The target is the bacterial ribonuclease VapC: MIVADTNVIAYLLIPSPFTEMAEQLYTQDTEWVAPALWRSEFRNVLSLYMRRSLLSLDQAVALQEEAEDLLRGNEYDVVSADVLALSRDSGCSAYDCEFVVLARFLGVPLVTADRRLARAFPQYARPLETAAG

The starting binder is a nanobody (VHH): EVQLVESGGGLVQPGGSLTLSCAASGFTISNAVLAWYRQAPGKKRELVAGITDTGRTKYADSVKGRFTISRDNAKNSVYLQMNSLRAEDTAVYYCAAYDLDGGASSVLAYWGQGTLVTVSS

Predicted starting complex, target first:
């Protein structure tokens, strides 16, 4: 079980130079969890791809449905007080702290492609390039 | 404002060579993964080559041994050297940059406008 950052979910499903790493991570651990915020972040990724004419609406809807199937039954709410306390103490955004709070609560690593987040929380977060290898 | 601007496309004969350039402005590429994509008429956009911030490279099987991706962080630029060009290499070529420090927005590559490469006799 890992907490997957939205960027890792996106790299798994949207072809990029990181897709092979994300696929390797999935073969090592098929149980990905995330805070419910991930849905809104993933919709925003797809919305920006549509604005750049990289995806049609039908393609974006299909990708969102595939991502939601991947995370079905593995979405969590996080305690607001825990998120706010971690954000205050770390200086990281509340958005990023949702993923970290969930990883801490479940006792599992957060995997992220964001190097700043991995550096800020080395006891909870692993970079994708090291977690996949 | 982040911009990527491709240049160096044109008409070339089979077996010829071209160098594509992509200049970035509005961010520093040193912490980015850079890629070249191409899109032929009526086809999906495909990854051609990628280069990490540490210089590790990846190529599509169709271009291995013919194309070389490189980066110049001092010039804030990425390049694609294309040798032994074939008719099937005809496409619009796009530069892309994935900002490794961008959080959720790091999945949103910055894209250039594209430069046309035509390989015909």
């Amino acid at each position: 079980m890992i907490v997957a950052d939205t960027n890792v979910i996106a790299y798994l499903l949207i072809p990029s130079p990181f897709t092979e790493m994300a696929e390797q991570l999935y073969t090592q651990d098929t149980e990905w969890v995330a805070p419910a915020l991930w849905r809104s972040e993933f919709r925003n990724v797809l919305s920006l791809y549509m604005r750049r004419s990289l995806l049609s609406l039908d393609q974006a809807v299909a990708l969102q449905e595939e991502a939601e199937d991947l995370l079905r039954g593995n979405e969590y709410d996080v305690v607001s007080a825990d998120v706010l306390a971690l954000s205050r103490d770390s200086g990281c955004s509340a958005y990023d702290c949702e993923f970290v709070v969930l990883a801490r609560f479940l006792g599992v690593p957060l995997v992220t492609a964001d190097r700043r987040l991995a550096r800020a929380f080395p006891q909870y977060a692993r970079p994708l390039e090291t977690a996949a290898g | 404002e982040v911009q990527l601007v491709e240049s160096g496309g044109g008409l070339v004969q089979p077996g010829g060579s071209l160098t594509l350039s992509c200049a970035a402005s509005g961010f520093t590429i040193s912490n980015a993964v850079l890629a070249w994509y191409r899109q032929a008429p009526g086809k999906k956009r495909e990854l051609v080559a990628g280069i990490t911030d540490t210089g590790r490279t990846k190529y599509a099987d169709s271009v291995k041994g013919r194309f070389t991706i490189s980066r110049d962080n001092a010039k804030n630029s990425v390049y694609l050297q294309m040798n032994s060009l074939r008719a099937e290499d005809t496409a619009v070529y796009y530069c892309a940059a994935y900002d490794l420090d961008g959080g959720a927005s790091s999945v949103l590559a910055y894209w250039g406008q594209g430069t046309l490469v035509t390989v015909s006799s």

Residues are numbered sequentially along each chain, without an antibody numbering scheme. All structures and binding effects here are computed predictions, and none is an experimental finding.

The site has three parts. A target loop carrying Ser16 and Pro17, with nearby Tyr11 and Phe18, meets binder Val33, Ala35, Leu47 and Tyr98. A basic patch of target Arg115, Arg116 and Arg119 engages binder Asp53, Leu100 and Asp101. A surface running from target Val45 to Leu54 receives Val107 and Leu108 of the binder's CDR3 loop, along with framework Arg45 and Trp111.

## Variant 1: positions 53, 98 and 102

With Asp53→Glu + Tyr98→Leu + Gly102→Leu introduced, predicted affinity falls below that of the baseline, the best design so far. In the baseline, Asp53 forms a salt bridge with target Arg115, Tyr98 lies against target Tyr11, Ser16, Pro17 and Phe18, and Gly102 grazes target Arg116. The variant cannot be placed reliably on the target. Losing the broad aromatic ring is a plausible cost, but the three effects cannot be separated.

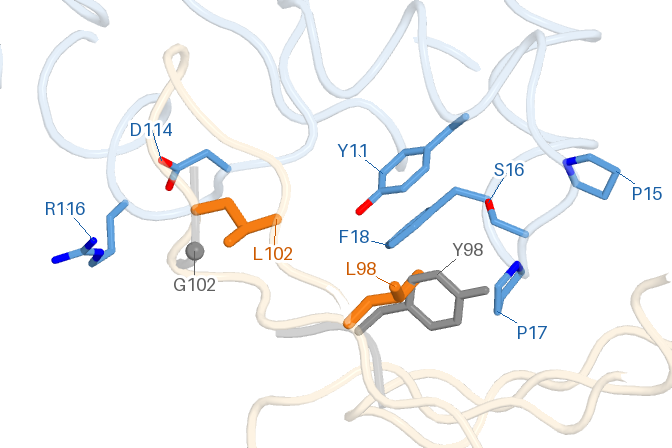
Tyr98→Leu + Gly102→Leu near target Tyr11, Pro17, Phe18 and Arg116, with old side chains gray, new ones orange and target residues blue. Here and below, any dashes link polar atoms that lie close in one sampled model; the discussion ignores those that don't recur across predictions.

## Variant 2: positions 101 and 110

The modelled effect of Asp101→Gly + Tyr110→Asp is to weaken binding. Binder Asp101 rests against target Arg116 and pairs with target Arg119, whereas binder Tyr110 has no persistent target contact. The new binding geometry is uncertain. Glycine leaves no side chain to meet the arginines and may loosen the loop, though the second substitution could also contribute.

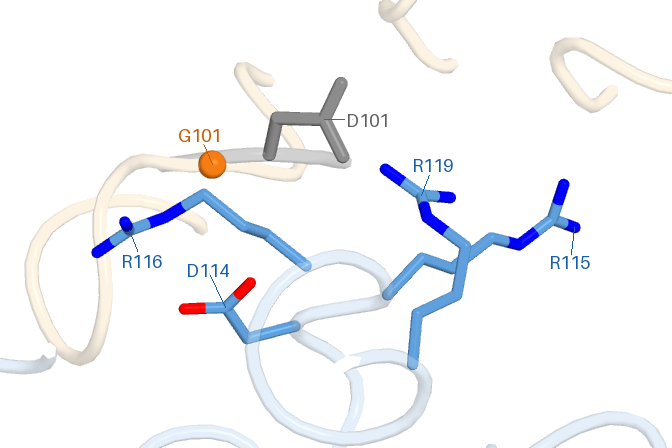
Asp101→Gly beside target Arg115, Arg116 and Arg119.

## Variant 3: position 105

According to the prediction, the Ser105→Thr variant binds better than the baseline, and it becomes the new baseline. Neither side chain touches the target consistently here, but contacts shift elsewhere. Binder Leu47 gains contact with target Ser16, and binder Lys58 settles against its salt-bridge partner, target Glu20. The backbone hydrogen bond to target Arg52 passes from binder Trp111 to Ala109. Threonine is β-branched and may act indirectly by shaping CDR3.

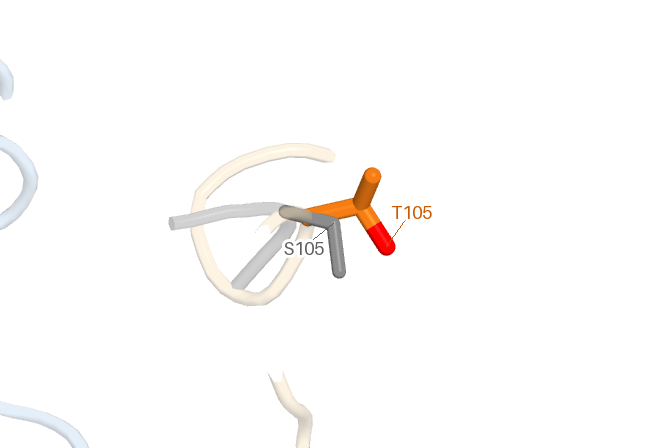
Ser105→Thr, with no target residue near enough to be drawn.

## Variant 4: positions 98, 107 and 108

There is reason to expect that Tyr98→Val + Val107→Leu + Leu108→Ile makes binding much weaker. In the baseline, Val107 fits among target Asn7, Ala10, Tyr11 and Val45, and Leu108 meets target Leu48 and Tyr49. No dependable arrangement emerges for the variant. All three replacements are hydrophobic, so shape is a likely problem: valine, for example, cannot span the surface that binder Tyr98 covers.

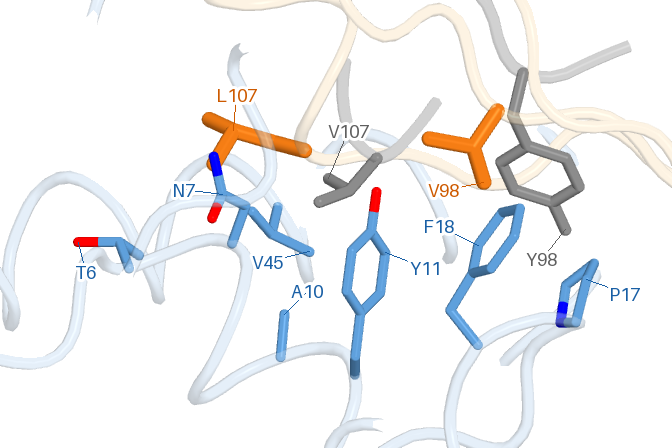
Tyr98→Val + Val107→Leu among target Asn7, Tyr11, Pro17, Phe18 and Val45.

## Variant 5: position 108

For the Leu108→Phe variant, computed affinity falls relative to the baseline. Leucine sits against target Leu48 and Tyr49, while the placement of phenylalanine is unresolved. A rigid ring may be awkward in this version of the loop, but the contacts do not establish a cause.

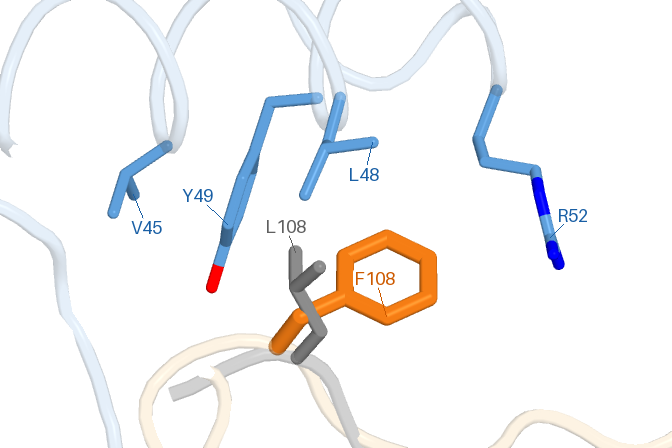
Leu108→Phe near target Val45, Leu48, Tyr49 and Arg52.

## Variant 6: position 106

Following Ser106→Ala, the binder is expected to hold the target less tightly. The serine's backbone hydrogen-bonds to target Tyr11, a bond that alanine could also make in principle. With no reliable structure for the variant, the cost of removing the hydroxyl remains unexplained.

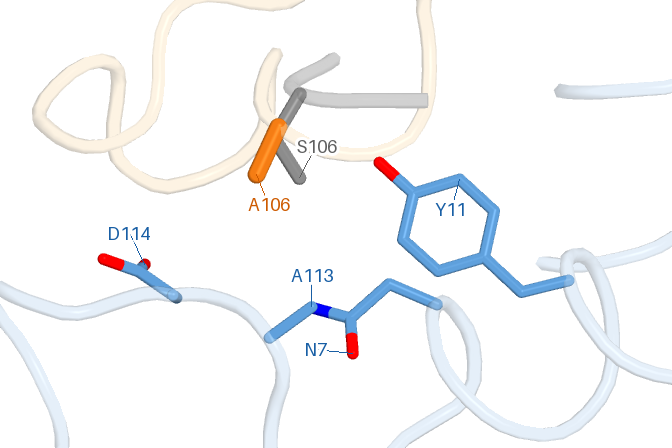
Ser106→Ala near target Asn7, Tyr11 and Asp114.

## Variant 7: position 109

With Ala109→Ser introduced, predicted affinity drops sharply. The alanine reaches target Arg52 through a backbone hydrogen bond, and the variant's contacts are uncertain. An added hydroxyl might favor another loop conformation, although the known contact does not account for so large a loss.

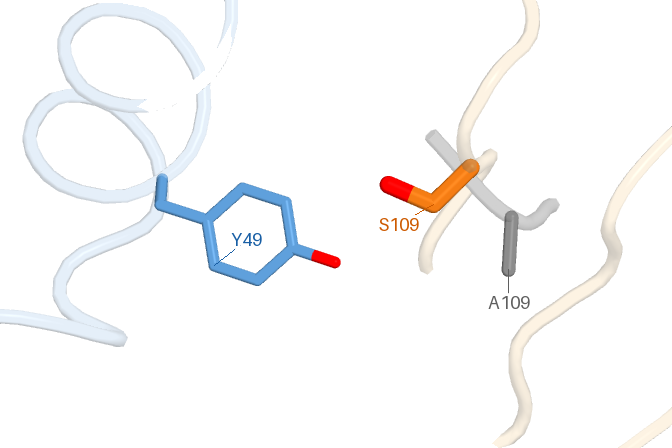
Ala109→Ser beside target Tyr49.

## Variant 8: positions 56, 107 and 109

What Arg56→Ser + Val107→Ala + Ala109→Pro does to predicted binding is strengthen it, and all three substitutions join Thr105 in the baseline. Binder position 56 gives up a glancing contact with target Met21. The smaller Ala107 loses target Ala10 and Val45 but keeps Asn7, Tyr11 and its backbone hydrogen bond to target Tyr49. Binder Pro109 only brushes that tyrosine and lacks alanine's bond to target Arg52.

Contacts alone therefore do not explain the gain. Proline may stiffen CDR3 in a useful shape, but no single substitution can take the credit.

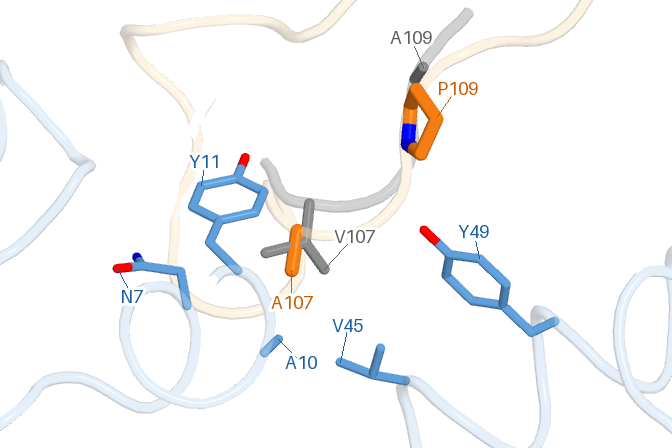
Val107→Ala + Ala109→Pro near target Asn7, Tyr11, Val45 and Tyr49.

## Variant 9: position 53

According to the prediction, the Asp53→Thr variant binds worse than the baseline. This CDR2 aspartate forms a salt bridge with target Arg115, whereas threonine makes only marginal contact with target Arg115 and Glu129. The simplest inference is that the lost charge pair matters.

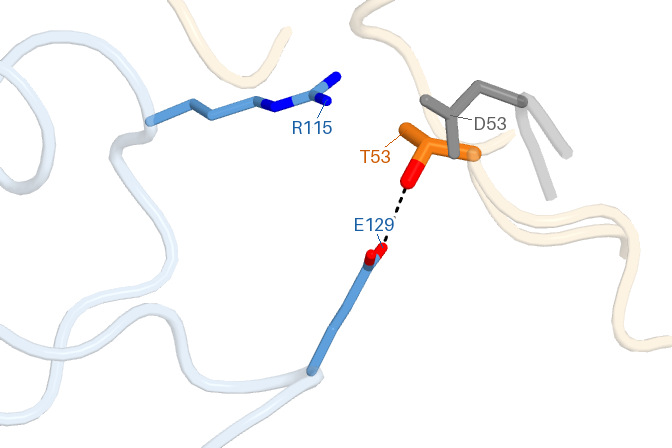
Asp53→Thr near target Arg115 and Glu129.

## Variant 10: positions 35 and 102

There is reason to expect weaker binding from Ala35→Val + Gly102→Pro. In CDR1, valine retains alanine's contact with target Pro17. The new proline presses on target Asp114, which glycine only skims.

Elsewhere, binder Asp101 gains a hydrogen bond to the backbone of target Arg116, and binder Pro109 closes on target Tyr49. However, Asp101 also approaches the like charge of target Asp114. Hydrogen bonds from binder Tyr37 to target Pro15 and binder Ser106 to target Tyr11 disappear, as does binder Leu47's contact with target Ser16. Repulsion and these losses may outweigh the gains.

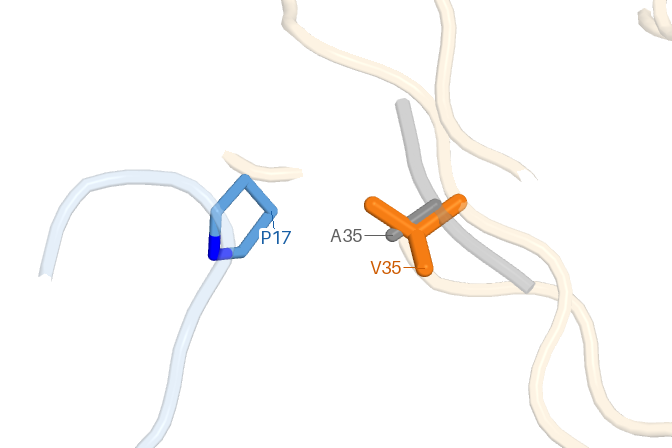
Ala35→Val beside target Pro17.

## Variant 11: position 98

For the Tyr98→Trp variant, modelled affinity falls far below the baseline. Tryptophan touches the same target residues as tyrosine: Tyr11, Ser16, Pro17 and Phe18. The contact partners thus offer no explanation, and the site may depend on tyrosine's particular size or its hydroxyl.

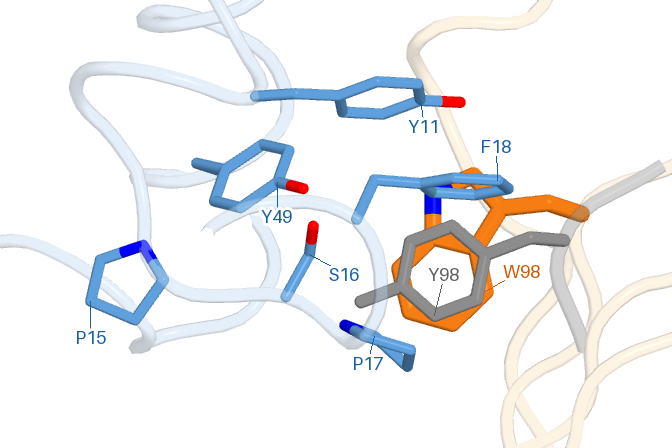
Tyr98→Trp against target Tyr11, Ser16, Pro17 and Phe18.

## Variant 12: positions 101 and 108

Following Asp101→Trp + Leu108→Tyr, the binder is predicted to bind far more tightly, and both substitutions enter the baseline. Position 101 gives up its salt bridge with target Arg119 and backbone hydrogen bond to target Arg116, and tryptophan instead lies against target Arg115, Arg116 and Arg119. An indole suits arginines because it can cover their aliphatic stems and make cation–π interactions. Binder Tyr108 keeps leucine's partners, target Leu48 and Tyr49. The contacts change more at 101, but the gain belongs to the pair.

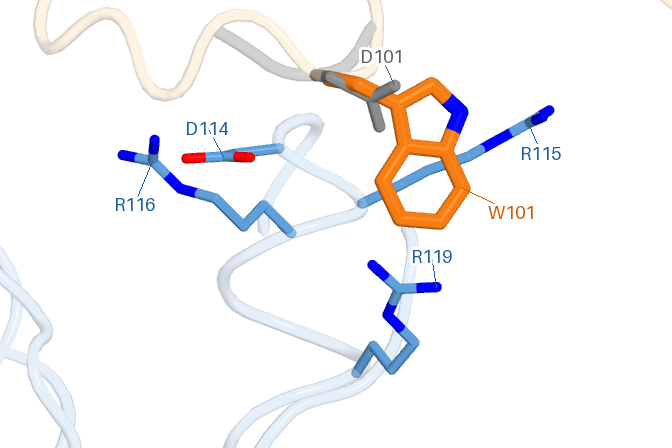
Asp101→Trp beside target Arg115, Arg116 and Arg119.

## Variant 13: positions 35 and 103

With Ala35→Pro + Gly103→Ala introduced, computed affinity falls steeply. Binder Pro35 still meets target Pro17. Binder Ala103 keeps glycine's faint contact with target Asp114 but not with Arg116, and binder Lys58 no longer rests against target Glu20. These modest changes suggest a backbone cost: proline can disrupt a β-strand, and alanine disfavors some turns open to glycine.

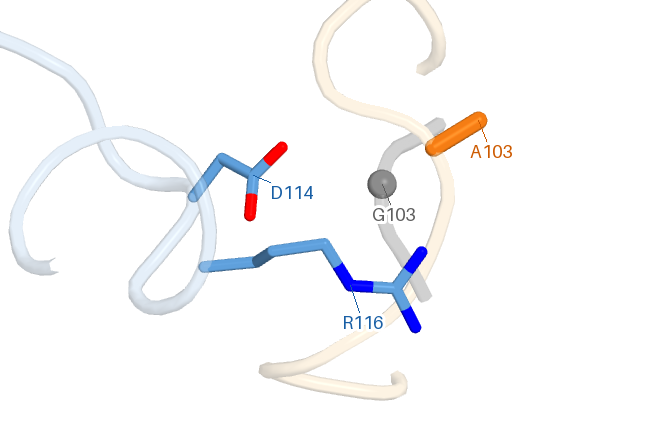
Gly103→Ala near target Asp114 and Arg116.

## Variant 14: position 108

The predicted effect of Tyr108→Pro is to weaken binding greatly. Proline keeps contact with target Leu48 and Tyr49 and adds Val45, while binder Lys58 loses its packing against target Glu20. Proline's compact ring probably covers the target helix less well, and its restricted backbone may strain CDR3.

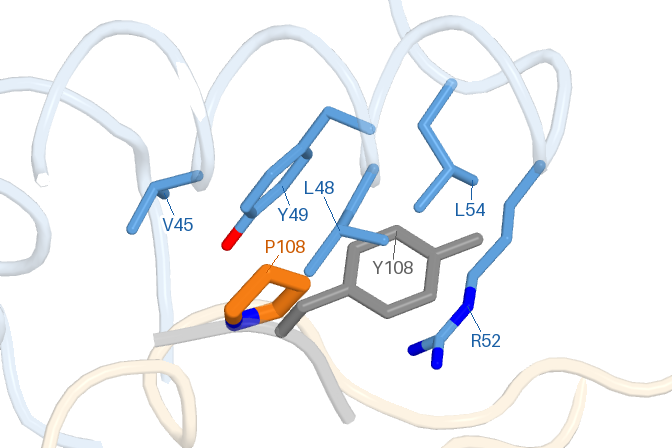
Tyr108→Pro near target Val45, Leu48 and Tyr49.

## Variant 15: position 108

According to the prediction, the Tyr108→Phe variant binds about as well as the baseline, which keeps tyrosine. Phenylalanine retains target Leu48 and Tyr49 and also reaches Arg52, so the hydroxyl appears dispensable. Phenylalanine is unfavorable in variant 5, but there it is compared with leucine, and its neighbors in the loop differ.

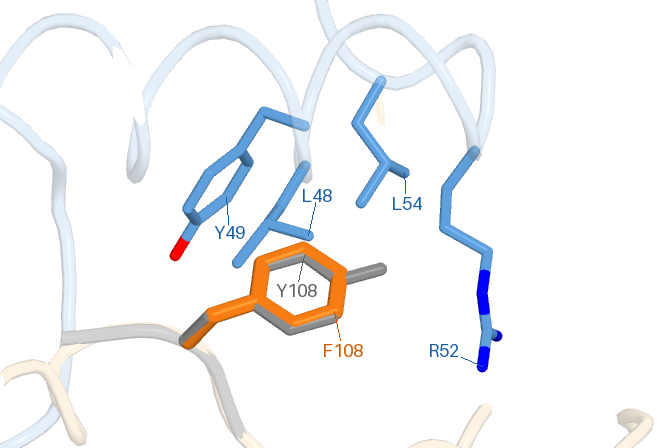
Tyr108→Phe near target Leu48, Tyr49 and Arg52.

## Variant 16: positions 98 and 104

There is reason to expect that Tyr98→Arg + Ala104→Leu makes binding far weaker. In the baseline, Tyr98 covers the target surface around Pro17 and Phe18, and Ala104 lightly touches target Asn7 and Asp114. The variant has no trustworthy placement. Arginine would bring charge into a largely nonpolar contact, and the bulkier leucine may add to the cost.

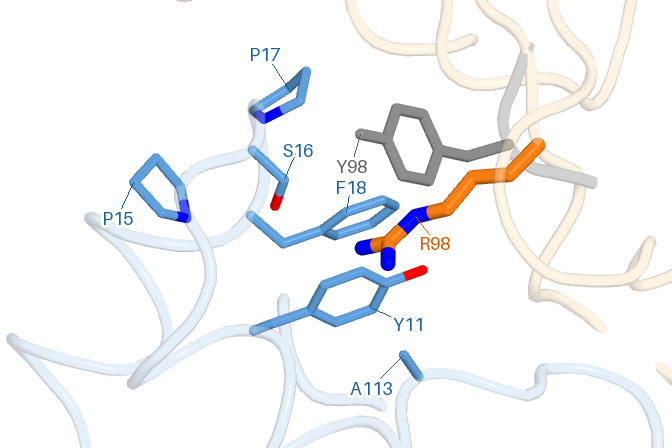
Tyr98→Arg, laid onto the baseline's pose, near target Tyr11, Ser16, Pro17 and Phe18.

## The final design

The best design is variant 12: EVQLVESGGGLVQPGGSLTLSCAASGFTISNAVLAWYRQAPGKKRELVAGITDTGSTKYADSVKGRFTISRDNAKNSVYLQMNSLRAEDTAVYYCAAYDLWGGATSAYPYWGQGTLVTVSS

It carries Arg56→Ser + Asp101→Trp + Ser105→Thr + Val107→Ala + Leu108→Tyr + Ala109→Pro and is predicted to bind far better than the start. Its interface is modelled with confidence, and binder Thr105 now contacts target Glu41.

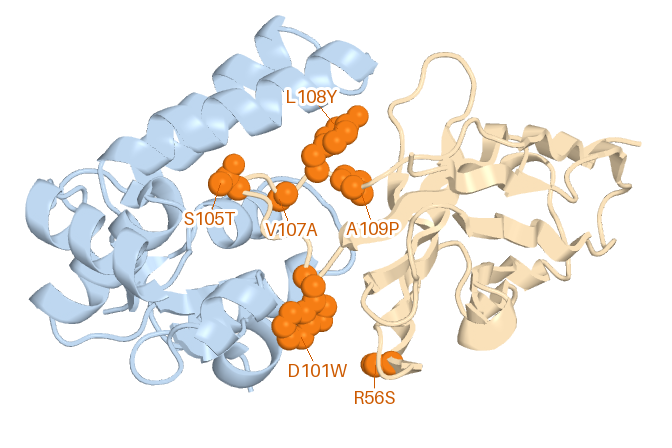
The final complex, with the target pale blue, the binder pale orange and side chains that differ from the start as orange spheres.

## What the target wants

The predictions favor tyrosine at binder position 98, over target Tyr11 and the Pro17 loop. At the target's arginine patch, they favor an acidic binder Asp53 alongside Leu100 and an aromatic Trp101. Against target Leu48 and Tyr49, either tyrosine or phenylalanine serves at binder position 108 in the final loop, accompanied by Thr105, Ser106, a small Ala107 and Pro109. Support for Trp101, Ala107 and Pro109 comes only from combined substitutions.

The predictions disfavor replacing binder Tyr98, even with tryptophan, removing the charge at 53, or placing alanine at 106, proline at 108 or serine at 109. Combinations that alter binder Ala35 together with Gly102 or Gly103 also fare poorly, so small residues remain the favored choice at those positions.